The target is a bacterial cupin domain-containing protein.

Target sequence: MIDHEENIKSIELRGDSLKNIKKQILIGPKDGFNGYMRMFTIGENGYTPYHTHDWYHVNYVTEGKGILRLGETENKLEKGSIAYVSPGMKHQFINTGKGDLKLLCLVPEKGDSY

Starting nanobody, numbered sequentially along the chain: QVQLVETGGGLVQPGGSLRLSCTASGFLFSDEYLTWYRQAPGKQRELVAVINLGDGFTNYTDSVRGRFTISRDNTKNMVYLQMNSLKPEDTAVYYCNVVGKTSWGQGTQVTVSS

In silico complex, binder last:
């Protein structure tokens, strides 16, 4: 399989503890991958929940500037930043720049059911 | 090594205003972010606002957007949080931090009650 992110449907995420987030499922089990590769687009003034979950995710920042909160620490994000968020680690992504903060998010199969 | 001191807290009535100050003991570089957090009793520390010290871009949690303004004084090592239209739910200890550079300080208590 080969495609382009422009052709993948975006879904707006909604909730009281997040803002201005779109998700695309780029590659998944239907393609023979044992997990999900997702793109998150966090628009201006956007942020994800400050939360935990029982699966890991791997992140690669493709565009923009931001902050990753990992527990009580704060970490700068920029194009090329990588992160491994362990199961149970409290975390939050925050957009701190003009334009979008975009990041790949790889999770195991159970990680996309939330 | 930058140290930060939060000041300006106090007791105010609902609808009132306060200005918090975050004073740095060391140099604040233009490629840094400064954050304000707050923590109410029995609650997690939550993001309130962030400013990019280089380009002045800001972000806010939704519960304070339009009421709070984060700003910097270019002539001093200070960042402010102007808090208007205060509500009882804004009652907390407020902390400032430079992302990746500082530890949590003592904070400054804000109490909003009639």
């Amino acid at each position: 399989m080969i495609d382009h992110e422009e052709n993948i449907k975006s879904i707006e995420l909604r909730g009281d503890s997040l803002k201005n987030i779109k998700k695309q499922i780029l590659i998944g089990p239907k393609d023979g991958f044992n997990g999900y590769m997702r793109m998150f687009t966090i628009g201006e003034n956007g942020y994800t929940p400050y939360h935990t979950h029982d699966w890991y995710h791997v992140n690669y920042v493709t565009e923009g500037k931001g902050i990753l909160r990992l527990g009580e620490t704060e970490n700068k994000l920029e194009k090329g930043s990588i992160a491994y968020v362990s199961p149970g680690m409290k975390h939050q992504f925050i957009n701190t720049g003009k334009g979008d903060l975009k990041l790949l998010c790889l999770v195991p199969e159970k990680g996309d059911s939330y | 090594q930058v140290q930060l001191v939060e000041t300006g807290g106090g007791l105010v009535q609902p609808g009132g205003s306060l200005r918090l100050s975050c004073t740095a003991s060391g140099f604040l570089f233009s490629d840094e972010y400064l954050t304000w957090y707050r923590q109410a009793p029995g609650k997690q520390r939550e993001l309130v606002a962030v400013i990019n010290l280089g380009d002045g871009f800001t972000n806010y949690t939704d519960s304070v957007r339009g009421r709070f303004t984060i700003s910097r004084d270019n002539t001093k090592n200070m960042v402010y949080l102007q808090m208007n239209s205060l509500k009882p739910e804004d009652t907390a200890v407020y902390y400032c931090n430079v992302v990746g550079k500082t530890s949590w300080g003592q904070g400054t208590q804000v109490t909003v009650s009639s």

All structures here are computed, as is every verdict on whether a mutation strengthens, weakens or preserves binding; nothing was measured.

## Mutant 1

Together, N59D and V99I are predicted to diminish binding sharply. Originally, the binder's Asn59 (CDR2) hydrogen-bonds to the target backbone at Gly46 and Asn95, while its Val99 (CDR3) rests against target Ile67, Glu74, Asn75 and Lys76. Aspartate cannot donate a hydrogen bond and isoleucine needs more room, but the mutant yields no reliable complex in which to check either explanation.

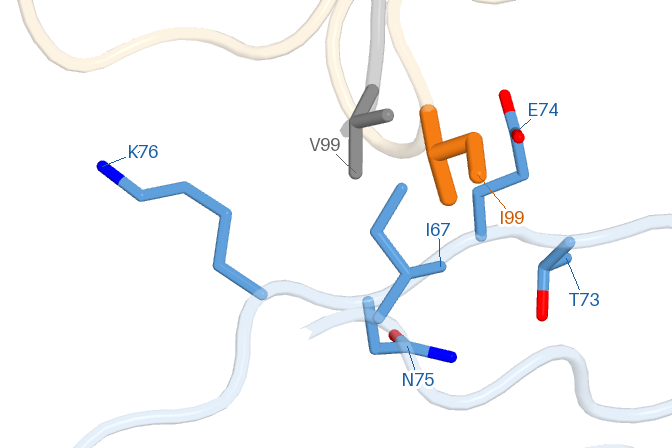
V99I overlaid on the earlier pose near Ile67 and Glu74 to Lys76, with the old side chain gray, the new one orange and target residues blue. Dashes in these pictures mark polar contacts in a single prediction; the description keeps to bonds found in a majority of the models.

## Mutant 2

Y33G with F57S brings a large predicted drop in binding. The binder's Tyr33 (CDR1) covers target Ile67, Lys76 and Thr96, and its Phe57 (CDR2) lies along the target's Thr96 to Lys98 loop. No dependable pose emerges, plausibly because glycine and serine cannot replace the surface of those rings.

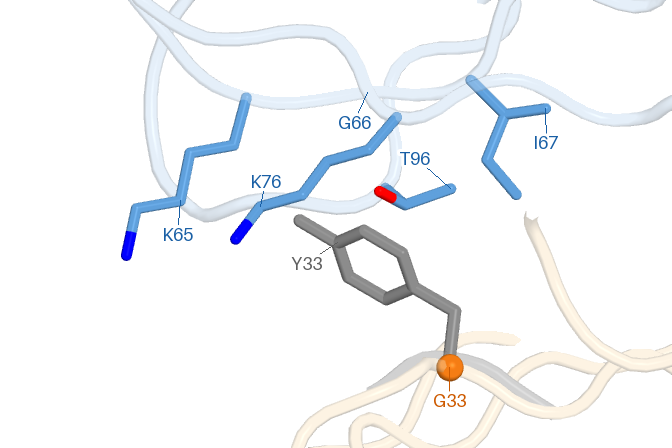
Y33G beside target Ile67, Lys76 and Thr96.

## Mutant 3

The pair F57Y and V99Y is predicted to diminish binding greatly, leaving the binder's placement uncertain. The first adds only a hydroxyl, whereas the second puts a large ring where valine fits against the target strands. Crowding there is a reasonable but unproven cause.

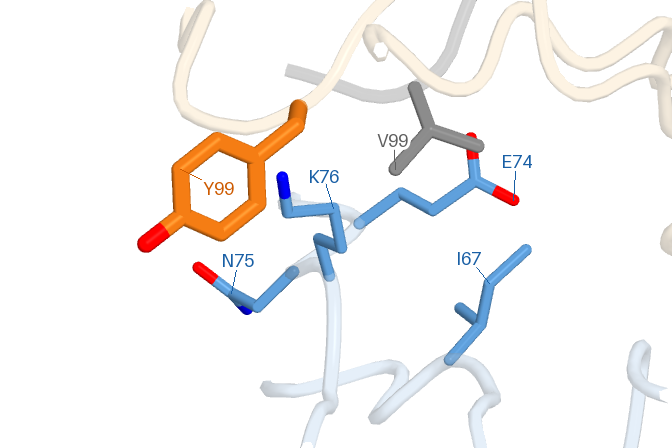
V99Y with target Ile67, Glu74, Asn75 and Lys76.

## Mutant 4

Y33F and N59Y are predicted to boost binding, and this mutant becomes the working design. Without its hydroxyl, the binder's ring at 33 leaves target Thr96 and spreads over Lys65 and Gly66, keeping Ile67 and Lys76. Binder Tyr59 trades asparagine's backbone hydrogen bonds for packing against target Asn45, Ile94, Asn95 and Thr96.

Nearby, the binder's Asp62 and Arg65 gain hydrogen bonds to target Tyr47 and Asn45, respectively, although its Tyr37 lets go of target Arg69. Broader ring contact may outweigh the lost polar bonds.

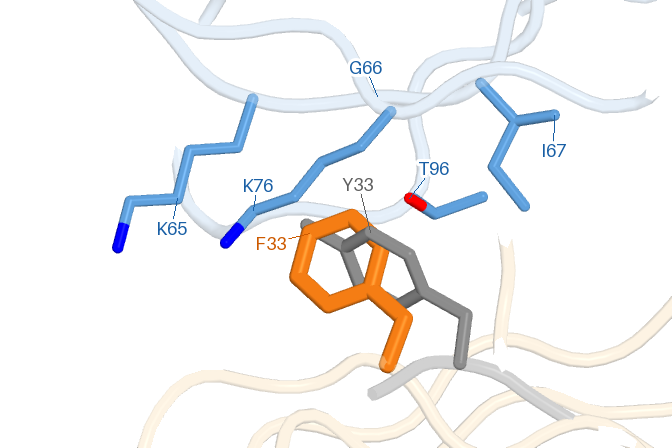
Y33F among target Lys65, Gly66, Ile67, Lys76 and Thr96.

## Mutant 5

Combining F33Y, L34V, F57Y and Y59N is predicted to diminish binding. Binder Tyr33 recovers its hydrogen bond to target Thr96 but leaves Lys65 and Gly66, and binder Asn59 does not reach target Ile94. The new Tyr57 bonds to the target's Asn45 backbone, while position 34 makes no lasting contact before or after. Undoing the previous gains probably accounts for the decline.

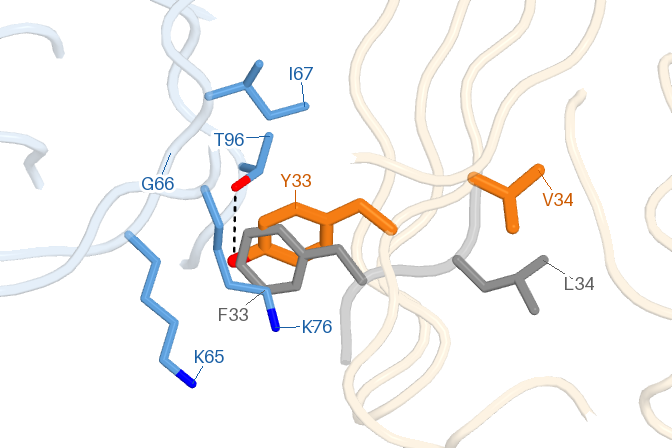
F33Y and L34V, shown with target Lys65 to Ile67, Lys76 and Thr96.

## Mutant 6

With F57I, Y59N, V99K and G100D, predicted binding falls steeply and no trustworthy complex forms. CDR2 loses its contacting rings, and CDR3 gains charges. The binder's Gly100 normally pairs backbone to backbone with target Glu74, so aspartate there might be repelled, though the mutations cannot be judged separately.

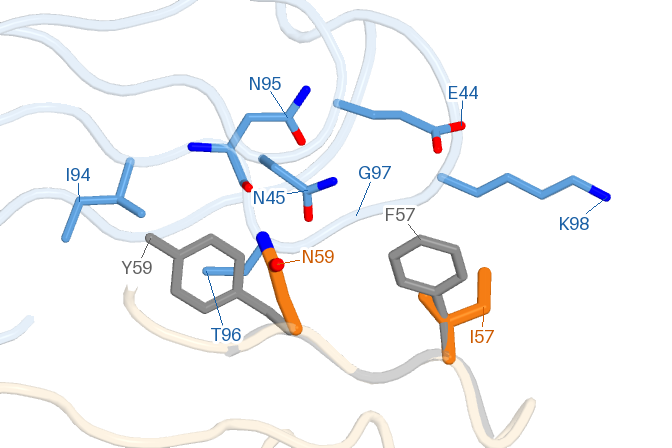
Y59N and F57I overlaid on the earlier pose near target Asn45 and Ile94 to Lys98.

## Mutant 7

F33Y, L53A, F57R and Y59N together are predicted to diminish binding severely. Binder Arg57 forms a salt bridge with target Glu44, but positions 33 and 59 both cover less of the target, and binder Asp31 loses its backbone hydrogen bond to target Lys76. Position 53 has no stable contact in either form. The new charge pair apparently cannot make up for the losses.

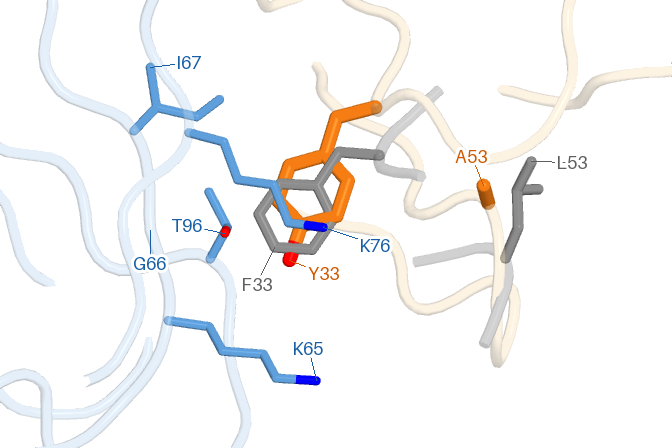
F33Y and L53A, shown with target Lys65 to Ile67, Lys76 and Thr96.

## Mutant 8

Predicted binding diminishes with E32D and Y59N. Binder Asp32 only grazes target Lys76, whereas Asn59 gives up tyrosine's packing on target Ile94 and Thr96, and the bond from binder Asp62 to target Tyr47 disappears. Since Phe33 is still present, this suggests that Tyr59 contributes in its own right.

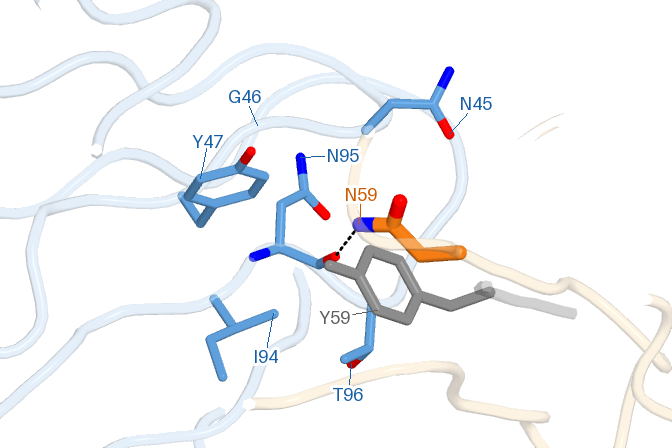
Y59N beside target Asn45 to Tyr47 and Ile94 to Thr96.

## Mutant 9

F57H with T58A is predicted to boost binding, and both pass into the working design. Binder His57 gives up phenylalanine's contact with target Thr96, but still lies against Gly97 and Lys98 and adds a hydrogen bond to the Gly97 backbone. A compact polar ring seems well suited to a loop with accessible backbone. Position 58 makes no persistent contact, though an indirect contribution remains possible.

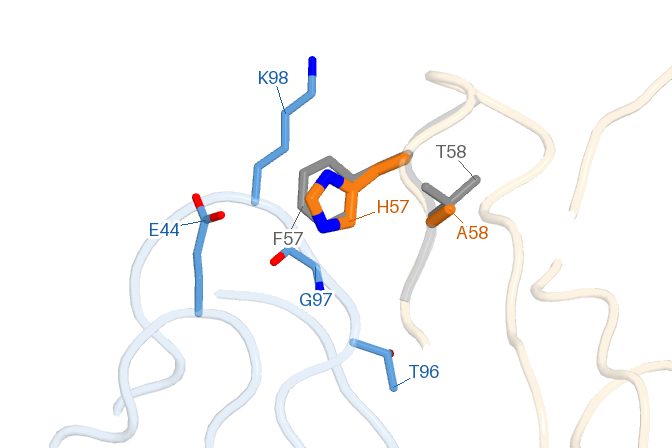
F57H and T58A near target Glu44 and Thr96 to Lys98.

## Mutant 10

F33N and H57W are predicted to diminish binding markedly. Binder Trp57 preserves histidine's contacts and also reaches target Glu44. Asn33, however, abandons the target patch formed by Lys65, Gly66, Ile67 and Lys76 and merely brushes Thr96. That lost packing is the likelier cause, even though binder Asp31 gains a salt bridge to target Lys65.

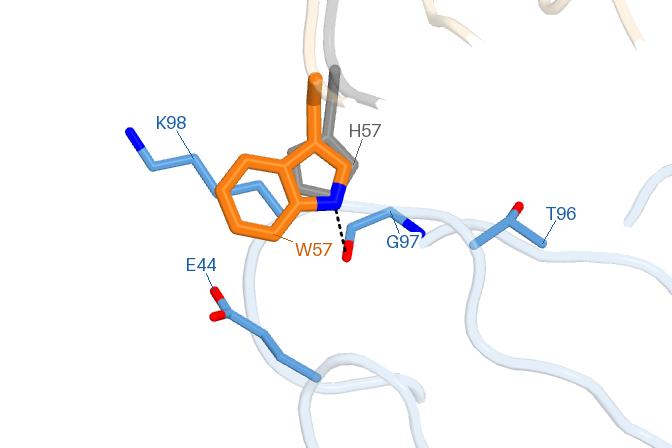
H57W near target Glu44, Thr96, Gly97 and Lys98.

## Mutant 11

A large predicted loss follows D31T, N52E, H57Q and Y59S. Binder Glu52 gains a salt bridge to target Lys65, while Thr31 forfeits the one to target Lys76. In CDR2, Gln57 retains only target Lys98, and Ser59 scarcely reaches target Asn45 and Thr96. Again, a new charge pair appears to be poor compensation for missing rings.

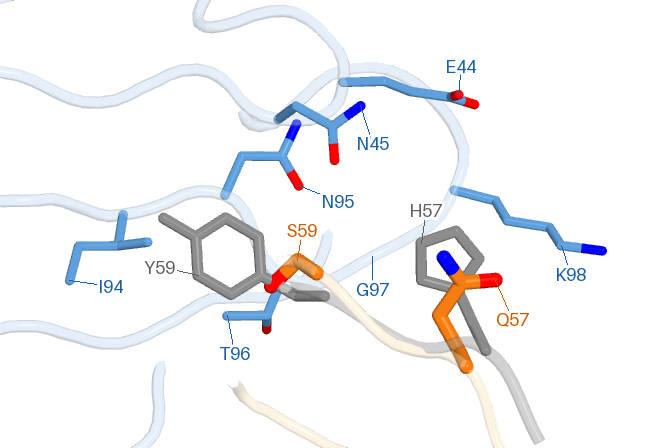
H57Q and Y59S with target Glu44, Asn45 and Ile94 to Lys98.

## Mutant 12

F33L plus V99I is predicted to diminish binding. Binder Leu33 holds target Ile67 and Lys76 but misses Lys65 and Gly66, and Ile99 shifts from target Lys76 toward Glu74. The binder also loses Asp31's salt bridge and Gly100's backbone hydrogen bond. Both substitutions stay hydrophobic, so shape seems to matter here too.

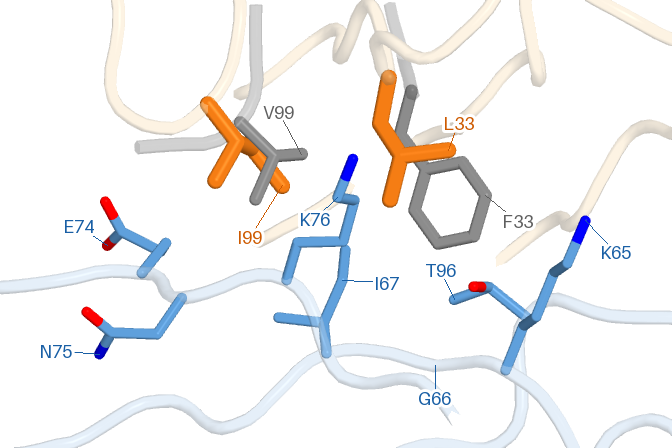
F33L and V99I against target Lys65 to Ile67 and Glu74 to Lys76.

## Mutant 13

D55Q and Y59Q are predicted to diminish binding strongly, and no credible pose results. Binder Asp55 only skims target Lys98, although its charge may help. Replacing Tyr59's broad face with a flexible amide probably costs more.

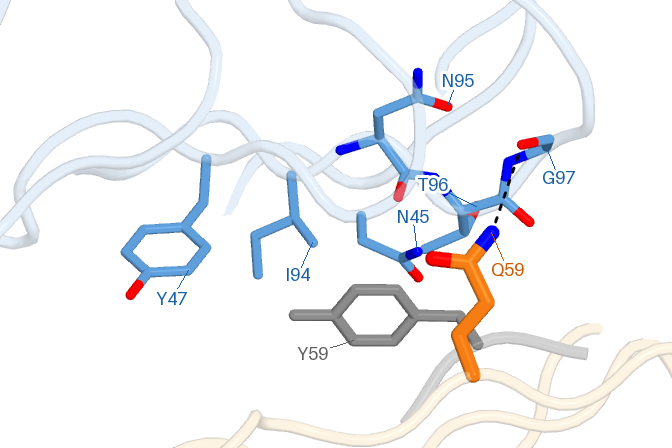
Y59Q near target Asn45, Tyr47 and Ile94 to Gly97.

## Mutant 14

The reversions F33Y and Y59N cause a steep fall in predicted binding. Binder Tyr33 now packs only against target Lys76, and Asn59 only against target Thr96. The binder's His57 also loses its bond to target Gly97, which suggests that this bond depends on how the other rings seat the binder.

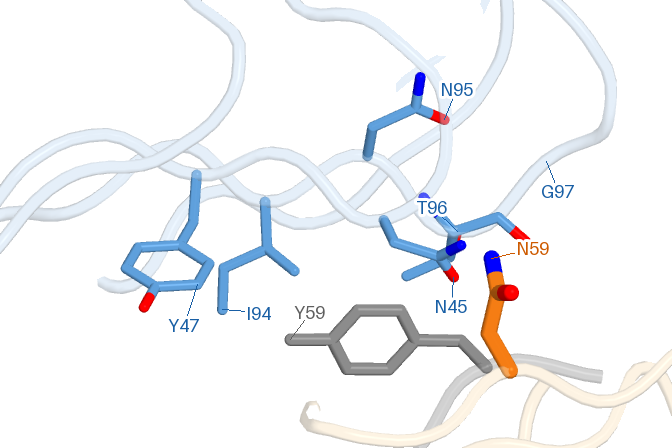
Y59N near target Asn45, Tyr47 and Ile94 to Gly97.

## Mutant 15

Together, E32D, L34V, T35V and N52L are predicted to boost binding, and all join the working design. Binder Leu52 (CDR2) packs against target Lys65, which asparagine hardly reached, probably using the lysine's hydrocarbon stem. Binder Phe33 exchanges target Ile67 for Thr96. The mutated CDR1 positions remain at the margin or out of contact, so Leu52 offers the most visible explanation, though it is not tested alone.

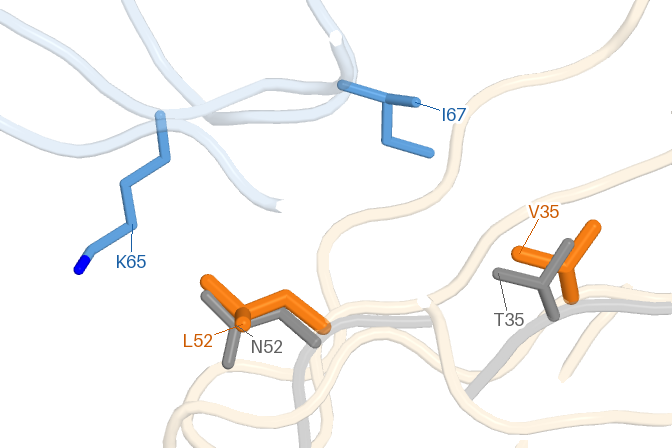
N52L and T35V beside target Lys65 and Ile67.

## Mutant 16

Y59T with G100H is predicted to diminish binding substantially. Binder Thr59 keeps target Asn45 and Thr96 and bonds to the Thr96 backbone, but loses Ile94. His100 preserves the backbone pairing with target Glu74. The smaller surface at 59 may be responsible, although strain from replacing glycine cannot be excluded.

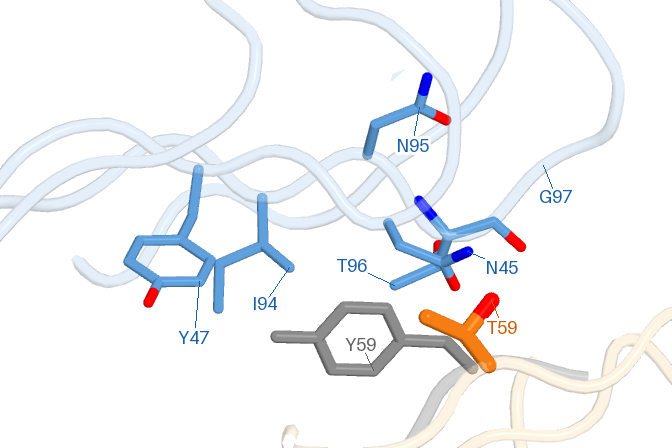
Y59T near target Asn45, Tyr47 and Ile94 to Gly97.

## Mutant 17

Predicted binding drops sharply with D31S, F33R, L52P and Y59F, and the complex cannot be modelled with confidence. The binder loses the acid that pairs with target Lys76 and gains a positive charge near target Lys65 and Lys76, while proline may distort CDR2. Amid such changes, the value of Tyr59's hydroxyl remains unknown.

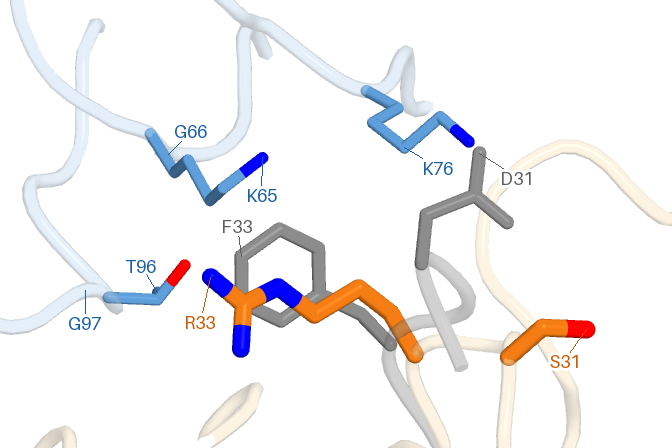
F33R and D31S overlaid on the earlier pose near target Lys65, Lys76 and Thr96.

## What the target favors

The best design is mutant 15, which carries E32D, Y33F, L34V, T35V, N52L, F57H, T58A and N59Y. Its interface is modelled with confidence, and it is predicted to bind far better than the starting nanobody.

Final sequence: QVQLVETGGGLVQPGGSLRLSCTASGFLFSDDFVVWYRQAPGKQRELVAVILLGDGHAYYTDSVRGRFTISRDNTKNMVYLQMNSLKPEDTAVYYCNVVGKTSWGQGTQVTVSS

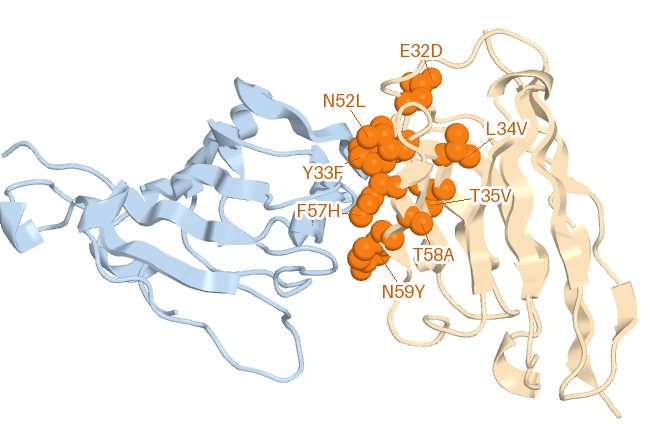
The final complex, with the target pale blue, the binder pale orange and side chains that differ from the start as orange spheres.

The predictions favor a binder built around rings: Phe33 across target Lys65, Gly66, Lys76 and Thr96; Tyr59 across Asn45, Ile94 and Thr96; and His57 bonding to the Gly97 backbone. Compact hydrophobic side chains complete the surface, with binder Val50 and Val99 against target Ile67 and Leu52 against Lys65.

Polar contacts surround this packing. Binder Asp31 and Asp62 pair with target Lys76 and Lys19, respectively, and binder Tyr37 and the Gly100 backbone hold target Glu74.

Because mutations always come in groups, individual preferences are inferences. The predictions nonetheless argue against small or polar non-aromatic residues at 33 and 59, against enlarging Val99 or Gly100, and against giving up ring packing in exchange for a salt bridge or hydrogen bond.